# A minibinder for maize polynucleotide adenylyltransferase

The target is polynucleotide adenylyltransferase from Zea mays, possibly just one domain of it. All structures and outcomes here are computed predictions, untested by experiment.

Target sequence: MSKVKNNSGYHGVTEPISLSGPTEKYLMQTAEVEKYLSDARLDERQDEAILREEVLGKLDQTVKAWIKKATRISGYGEQFVHEANAKIFTFGSYRLGVHGPGADIDTLCVVPRHATRNEYFFRWLHDILAEMPEVSELHPVPDAHVPVLGFKINGVSIDLLYANLAHAVIP

Starting binder: MSKKLTREEKAQIAELIKIFYLRHGDVVEVEVNEDPDSDEAYVEIFLEDGSSYKIYFSDIKEVLRQ

A model of the two together, with the target as the first chain:
Amino acid sequence: MSKVKNNSGYHGVTEPISLSGPTEKYLMQTAEVEKYLSDARLDERQDEAILREEVLGKLDQTVKAWIKKATRISGYGEQFVHEANAKIFTFGSYRLGVHGPGADIDTLCVVPRHATRNEYFFRWLHDILAEMPEVSELHPVPDAHVPVLGFKINGVSIDLLYANLAHAVIP
Amino acid sequence: MSKKLTREEKAQIAELIKIFYLRHGDVVEVEVNEDPDSDEAYVEIFLEDGSSYKIYFSDIKEVLRQ
């Protein structure tokens, strides 16, 4: 699996392709040349997949920390804070394989009932994201029906949708 | 949050995805339907260039696979 870096001819993620001069290339047998080039393409795709997985993992950790912190700031007791959770789902272009280095990862942040859009999402989460050095191009889209925070994490573009599914019945 | 989304939660998500995609400049139409053979709901997104793609609920995946 690419995550474990167990391709023995692979030599880990820090071994970039380095084509020696043309002479060395001509001395290699055809099978060795084909493997060399194939390994280089696999390394590049694995790096992109690893970056995407790391970004999604960081986003997940961020929203989980956010929901507990915001719940505490709102004055809830520690048992309720402990139980507060938020989940990230991916959808759209990420699933269809149309995503590339510049394509947005469309994500859905499913939040508990008490996590309101204005205070929790657009204020507390926004401010947390704004303070993270790996986050750039942060922009809120405060649409009445589909609230979104757009941003980049380590150069990876993300649209994060707010979903408070417990509000299917207006309280 | 359990391991699976309820039917109501899926319907709410589909509506959010529909509205979200209608805001994109290259999207001309979004339909929410169910496949009559599989009963699997999907959102179909139609683009300005005449192409389209579908997002099935089975394609909506939780990060870190809870």

The 66-residue binder lays its first helix across the target. Binder E9, Q12 and I13 rest on target L165, while L16 meets target A163. Further along, binder F20 sits among target F91, D106, V146, D159 and L161, and binder R23 forms a salt bridge with target D143. The binder's second helix follows the target from K87 to T90.

Each round makes substitutions in the parent, the best design so far, and is judged against it.

## Round 1: F20Y

Problem: What does F20Y, which adds a hydroxyl to a ring in the first helix, do?

Solution: The modelled interaction gets stronger. In a shifted pose, Y20 still packs against target F91 and L161, trades V146 for V148, and hydrogen-bonds to target D106 and D159. Tyrosine probably suits this mixed site because its ring covers nonpolar surface while its hydroxyl satisfies carboxylates. This variant becomes the parent.

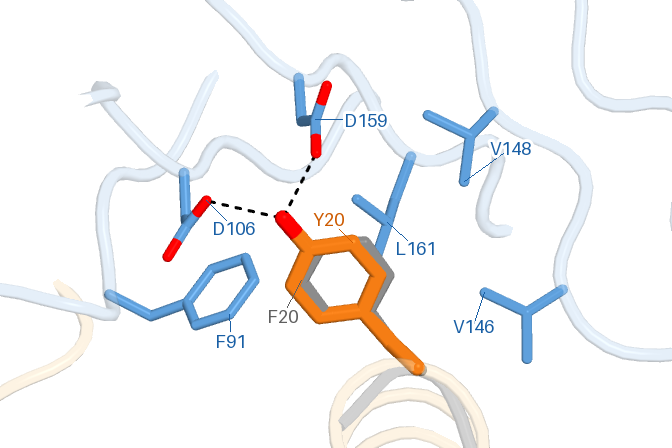
F20Y among target F91, D106, D159 and L161, with the old side chain gray, the new one orange and target residues blue. Each close-up shows one of several predicted models, with close polar atoms joined by dashes; the text goes by what most predictions agree on, which may be fewer bonds.

## Round 2: E9Y

Problem: How does E9Y, early in the first helix, fare?

Solution: The predicted effect is strongly negative. The parent's E9 lies against target L165 and A168, but the variant has no reliable placement on the target. A bulky ring may fit poorly beside this loop. E9 stays.

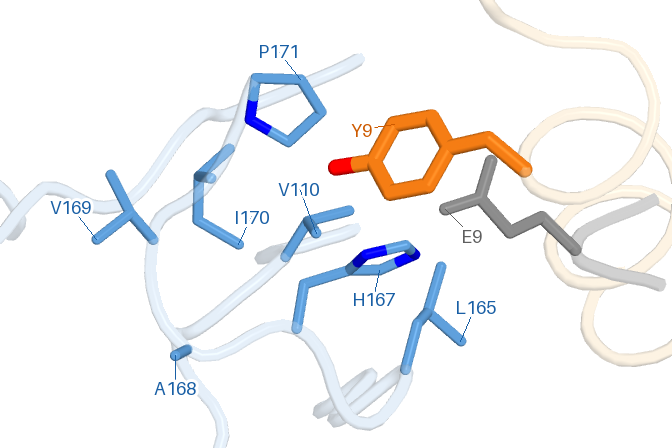
E9Y near target L165, H167 and A168.

## Round 3: K4E, L16I, K61L

Problem: What follows from combining K4E in the opening loop, L16I in the first helix and K61L in the second?

Solution: The set is predicted to stabilize the complex. Binder I16 keeps target V146 and A163 and adds L108, so its branched shape may fit this nonpolar patch better. Position 4 makes no lasting contact either way, and position 61 loses a backbone hydrogen bond to target T90.

As the pose moves, binder Y53 reaches target G92 and binder I55 reaches target F89, while the second helix gives up some packing. No substitution can be credited alone, and all three carry forward.

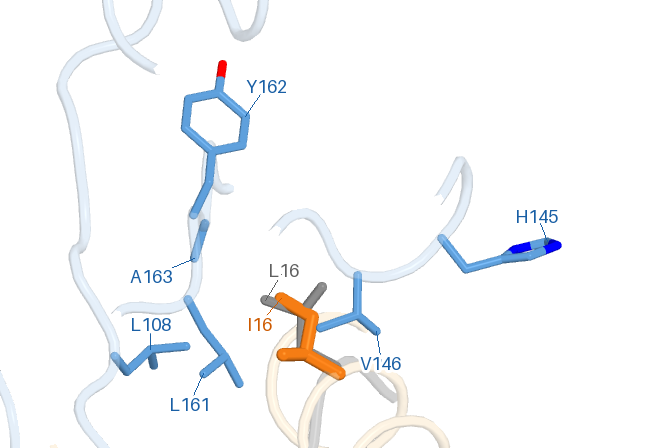
L16I beside target L108, V146 and A163.

## Round 4: Y20H, R23M, Y53D, L64F

Problem: What happens with Y20H and R23M in the first helix, Y53D in the third strand and L64F in the second helix?

Solution: The modelled interaction gets weaker. H20 hydrogen-bonds to target D106 but no longer to D159, and uncharged M23 loses the salt bridge to target D143. D53 swaps packing on target G92 and L96 for a hydrogen bond to G92's backbone. F64 leaves target K87 and finds new neighbors, including target P112 and H167. The losses apparently outweigh the gains, and the parent stands.

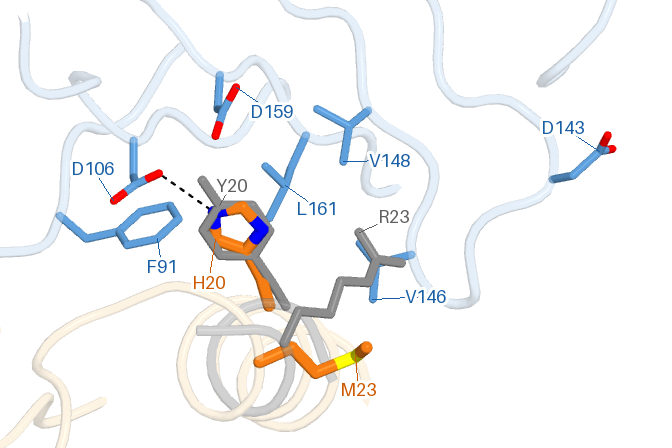
Y20H and R23M near target D106, D143 and D159.

## Round 5: I55V

Problem: Does I55V, removing one carbon from a side chain in the third strand, matter?

Solution: It is predicted to diminish binding sharply. Both residues pack against target F89 and F91, although the pose shifts. Valine may fill the space beside these rings less well, but the contacts do not explain so large an effect. I55 is retained.

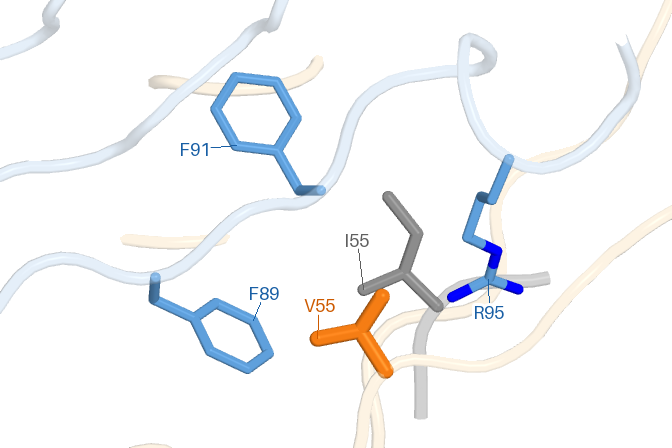
I55V beside target F89 and F91.

## Round 6: R65N

Problem: What is the effect of R65N, at the end of the second helix?

Solution: The predicted effect is positive. Both side chains only graze target K87, and the pose shifts. Removing a positive charge near a lysine could ease repulsion, though the contacts offer no clear explanation. N65 joins the parent.

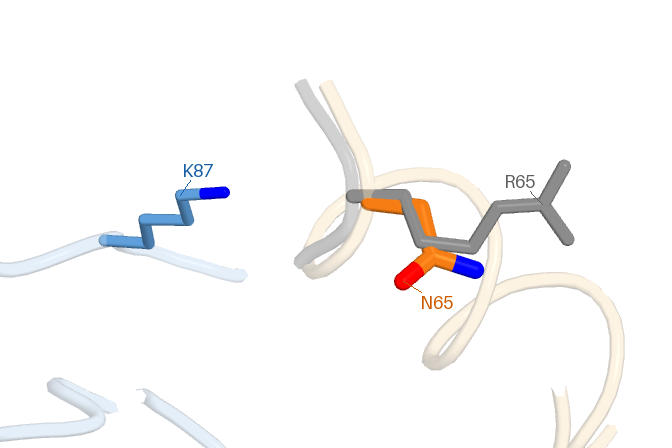
R65N near target K87.

## Round 7: M1Q

Problem: How does M1Q, at the binder's amino terminus, compare?

Solution: The modelled interaction is essentially unchanged. Neither residue holds on to the target, and new packing between binder Y53 and target R95 brings no evident benefit. The parent keeps M1.

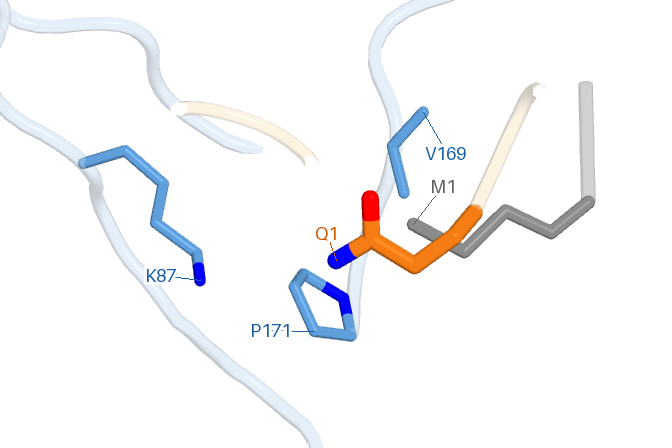
M1Q with target K87, V169 and P171.

## Round 8: E8D, R23Q, Q66A

Problem: What results from E8D and R23Q in the first helix, with Q66A at the carboxyl terminus?

Solution: They are predicted to destabilize the complex. Neutral Q23 loses the salt bridge to target D143, and the shorter D8 loses a faint touch on target A166. A66 preserves a backbone hydrogen bond to target K87. The missing charge pair is a plausible contributor, but is not tested alone. None is kept.

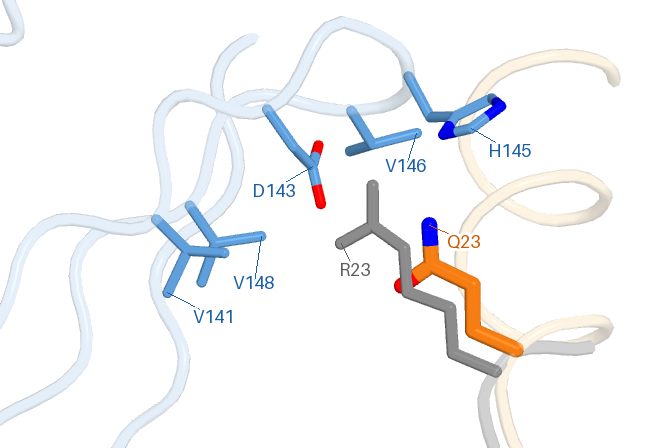
R23Q near target D143 and V146.

## Round 9: Y21L, Y53L, I60V

Problem: How do Y21L in the first helix, Y53L in the third strand and I60V in the second helix fare together?

Solution: The modelled interaction gets much weaker. By now the parent's Y21 packs on target F91 and hydrogen-bonds to target D106 and the backbone of G92. Leucine, lacking a hydroxyl, keeps only the packing. L53 leaves target L96 and merely brushes G92 and R95, while V60 falls away from target F89.

The shifted pose also separates binder Q12 from target L165 and A166, and breaks the salt bridge of binder R23. The parent is unchanged.

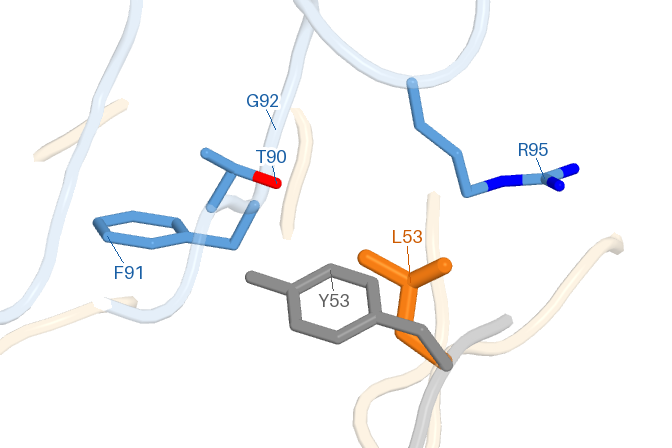
Y53L near target G92 and R95, with the old binder laid onto the new pose.

## Round 10: Y21G, Y53L, D59E, I60T

Problem: What about Y21G and Y53L, with D59E and I60T in the second helix?

Solution: The set is predicted to destabilize the complex severely, and no trustworthy pose emerges. Glycine removes the side chain that meets target F91, G92 and D106, and tends to loosen helices. Threonine offers target F89 less nonpolar surface than isoleucine. Either could contribute, as could the other substitutions. All are dropped.

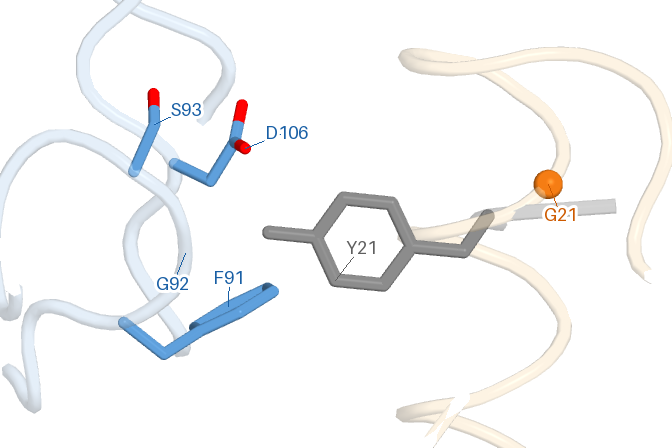
Y21G near target F91, G92 and D106, with the variant laid onto the parent's pose.

## Round 11: S2I, K3L, H24K, Y53F

Problem: What comes of S2I and K3L in the opening loop, H24K in the first helix and Y53F in the third strand?

Solution: Together they are predicted to boost binding. L3 packs against target H167, I170 and P171, and K24 forms a salt bridge with target D106, where neither predecessor had a stable contact. F53 still covers target G92 and L96, suggesting the hydroxyl is dispensable. I2 stays free.

Binder E4 and E9 gain hydrogen bonds to target H167 and A166, respectively, and binder L5 takes over target L165 from Q12 and I13. The added packing and charge pairing may share the credit. All four substitutions enter the parent.

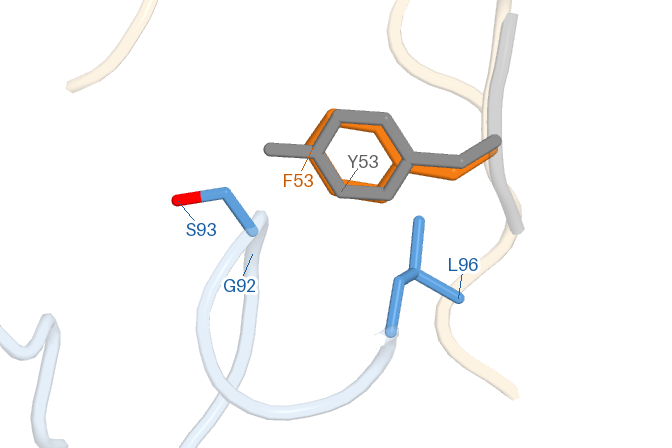
Y53F beside target G92, S93 and L96.

## Round 12: Y20T, F53N, D59N, I60A

Problem: How does the parent respond to Y20T, F53N, D59N and I60A, all at the interface?

Solution: The predicted effect is heavily negative, leaving the binder's position uncertain. Threonine is probably too short to reach target D106 and D159 as Y20 does. The set also removes the ring over target L96 and alters binder residues that pack on target F89. Their separate effects are unknown, and the parent remains.

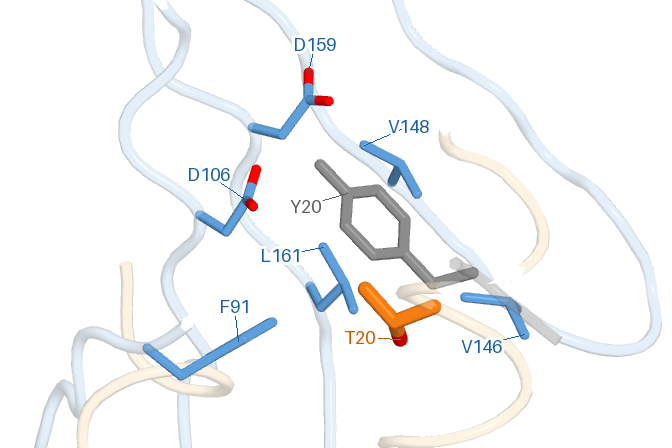
Y20T among target F91, D106 and D159, with the variant laid onto the parent's pose.

## Round 13: M1Q, R23Q, L47Y

Problem: What happens when M1Q and R23Q accompany L47Y in the second strand?

Solution: Predicted binding stays about level. Q23 loses the salt bridge to target D143, Q1 largely releases target V169 and P171, and Y47 just skims target H99. Binder I2 replaces L3 against target H167 and P171, which may compensate. The salt bridge therefore looks dispensable in this setting. Nothing is adopted.

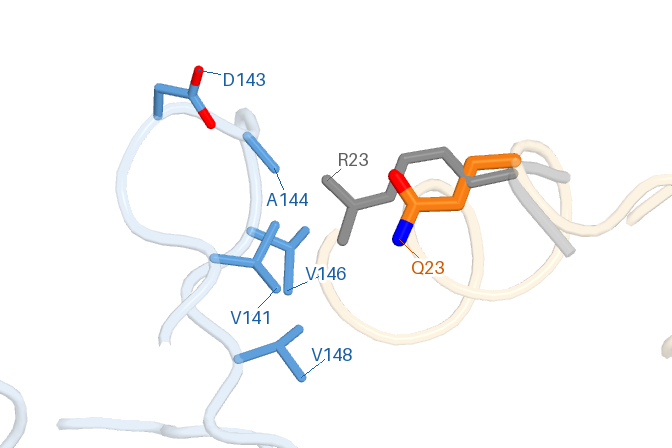
R23Q near target D143 and A144.

## Round 14: L47Y

Problem: What does L47Y do alone?

Solution: The predicted effect is neutral. Neither side chain settles against the target, so this position seems peripheral. Binder I16 gains packing on target L161 without evident benefit. L47 stays.

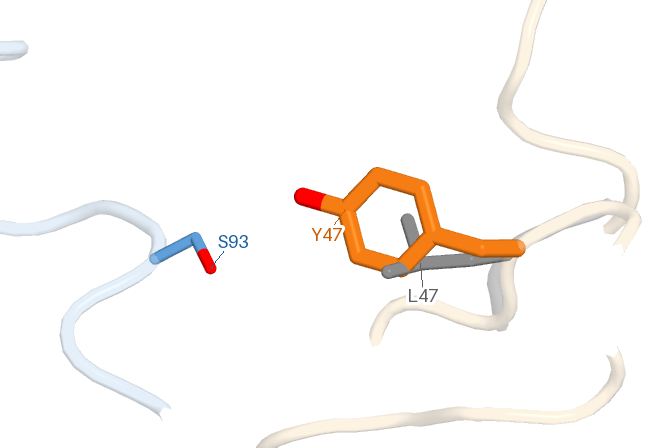
L47Y with target S93.

## Round 15: E9S, I16L, Y20H, R23Y

Problem: How do E9S, I16L, Y20H and R23Y, all along the first helix, fare?

Solution: They are predicted to diminish binding greatly. The short S9 loses hydrogen bonds to target A166 and H167, and H20 again lacks the one to target D159. Y23 packs on target D143 and A144 without a salt bridge, while L16 keeps target A163 and adds V146.

Binder L3 and E4 also release target H167, though Q12 and I13 regain target L165. The lost polar contacts may explain much of the decline. The parent stands.

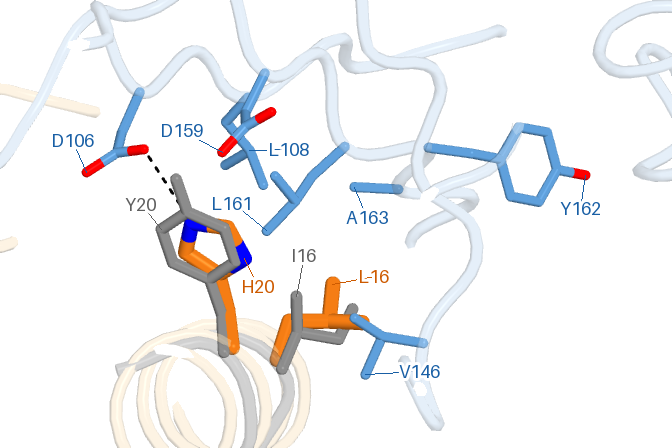
Y20H and I16L near target D106, V146, D159 and A163.

## Round 16: L5V, I16L, F53L

Problem: What is the outcome of L5V in the opening loop, combined with I16L and F53L?

Solution: The modelled interaction gets far weaker. The shorter V5 loses target L165, and L16 moves from target A163 to V146. L53 still packs on target G92 and L96, but without an aromatic face. Binder L3 also loses target I170. Shape seems to matter even among nonpolar residues, although no single cause is isolated. None carries forward.

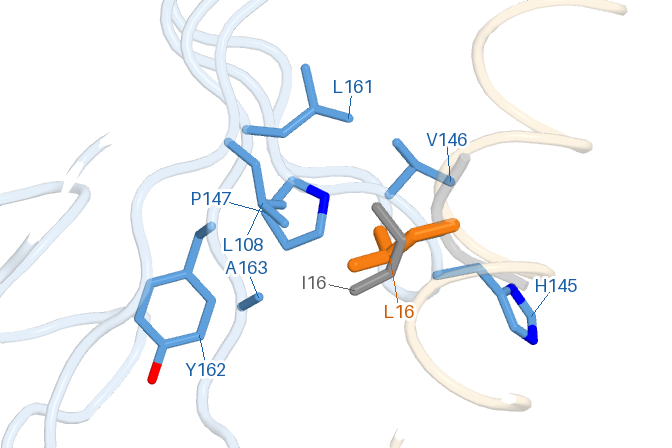
I16L beside target V146 and A163.

## The resulting design

The best design comes from round 11 and carries S2I, K3L, K4E, L16I, F20Y, H24K, Y53F, K61L and R65N. Its interface is modelled with confidence, and its predicted binding is far stronger than the starting design's.

Final binder: MILELTREEKAQIAEIIKIYYLRKGDVVEVEVNEDPDSDEAYVEIFLEDGSSFKIYFSDILEVLNQ

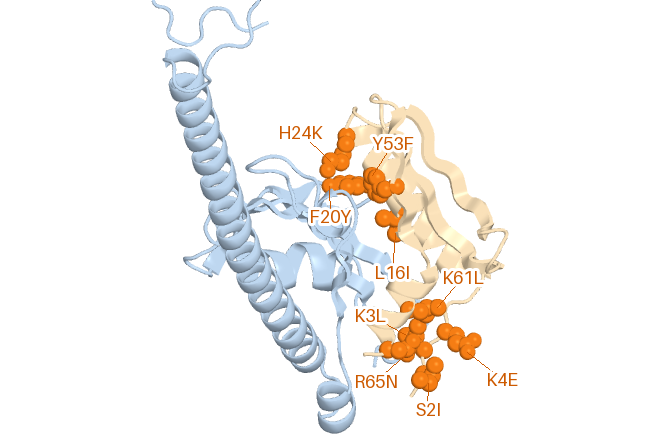
The final complex, with the target pale blue, the binder pale orange and side chains that differ from the start as orange spheres.

## What the predictions favor

At the center, the predictions favor tyrosine at binder position 20, packing on target F91 and L161 while hydrogen-bonding to target D106 and D159. Binder Y21 and K24 also engage target D106, though their value is only tested in combinations. Binder R23 pairs with target D143 but is not always needed.

The nonpolar surfaces appear to want well-fitted hydrophobic side chains: isoleucine at binder 55 against target F89 and F91, and, less certainly, isoleucine at 16 and 60 and an aromatic ring at 53. Along the target's L165 to P171 loop, the favored binder has leucines at 3 and 5 and a hydrogen-bonding glutamate at 9. Asparagine is preferred to arginine at binder 65, while positions 1 and 47 tolerate the changes tried.

The clearest things to avoid are tyrosine at binder 9 and valine at 55. Combinations that shrink the rings at 20, 21 or 53, or return leucine to 16, are also consistently predicted to diminish binding.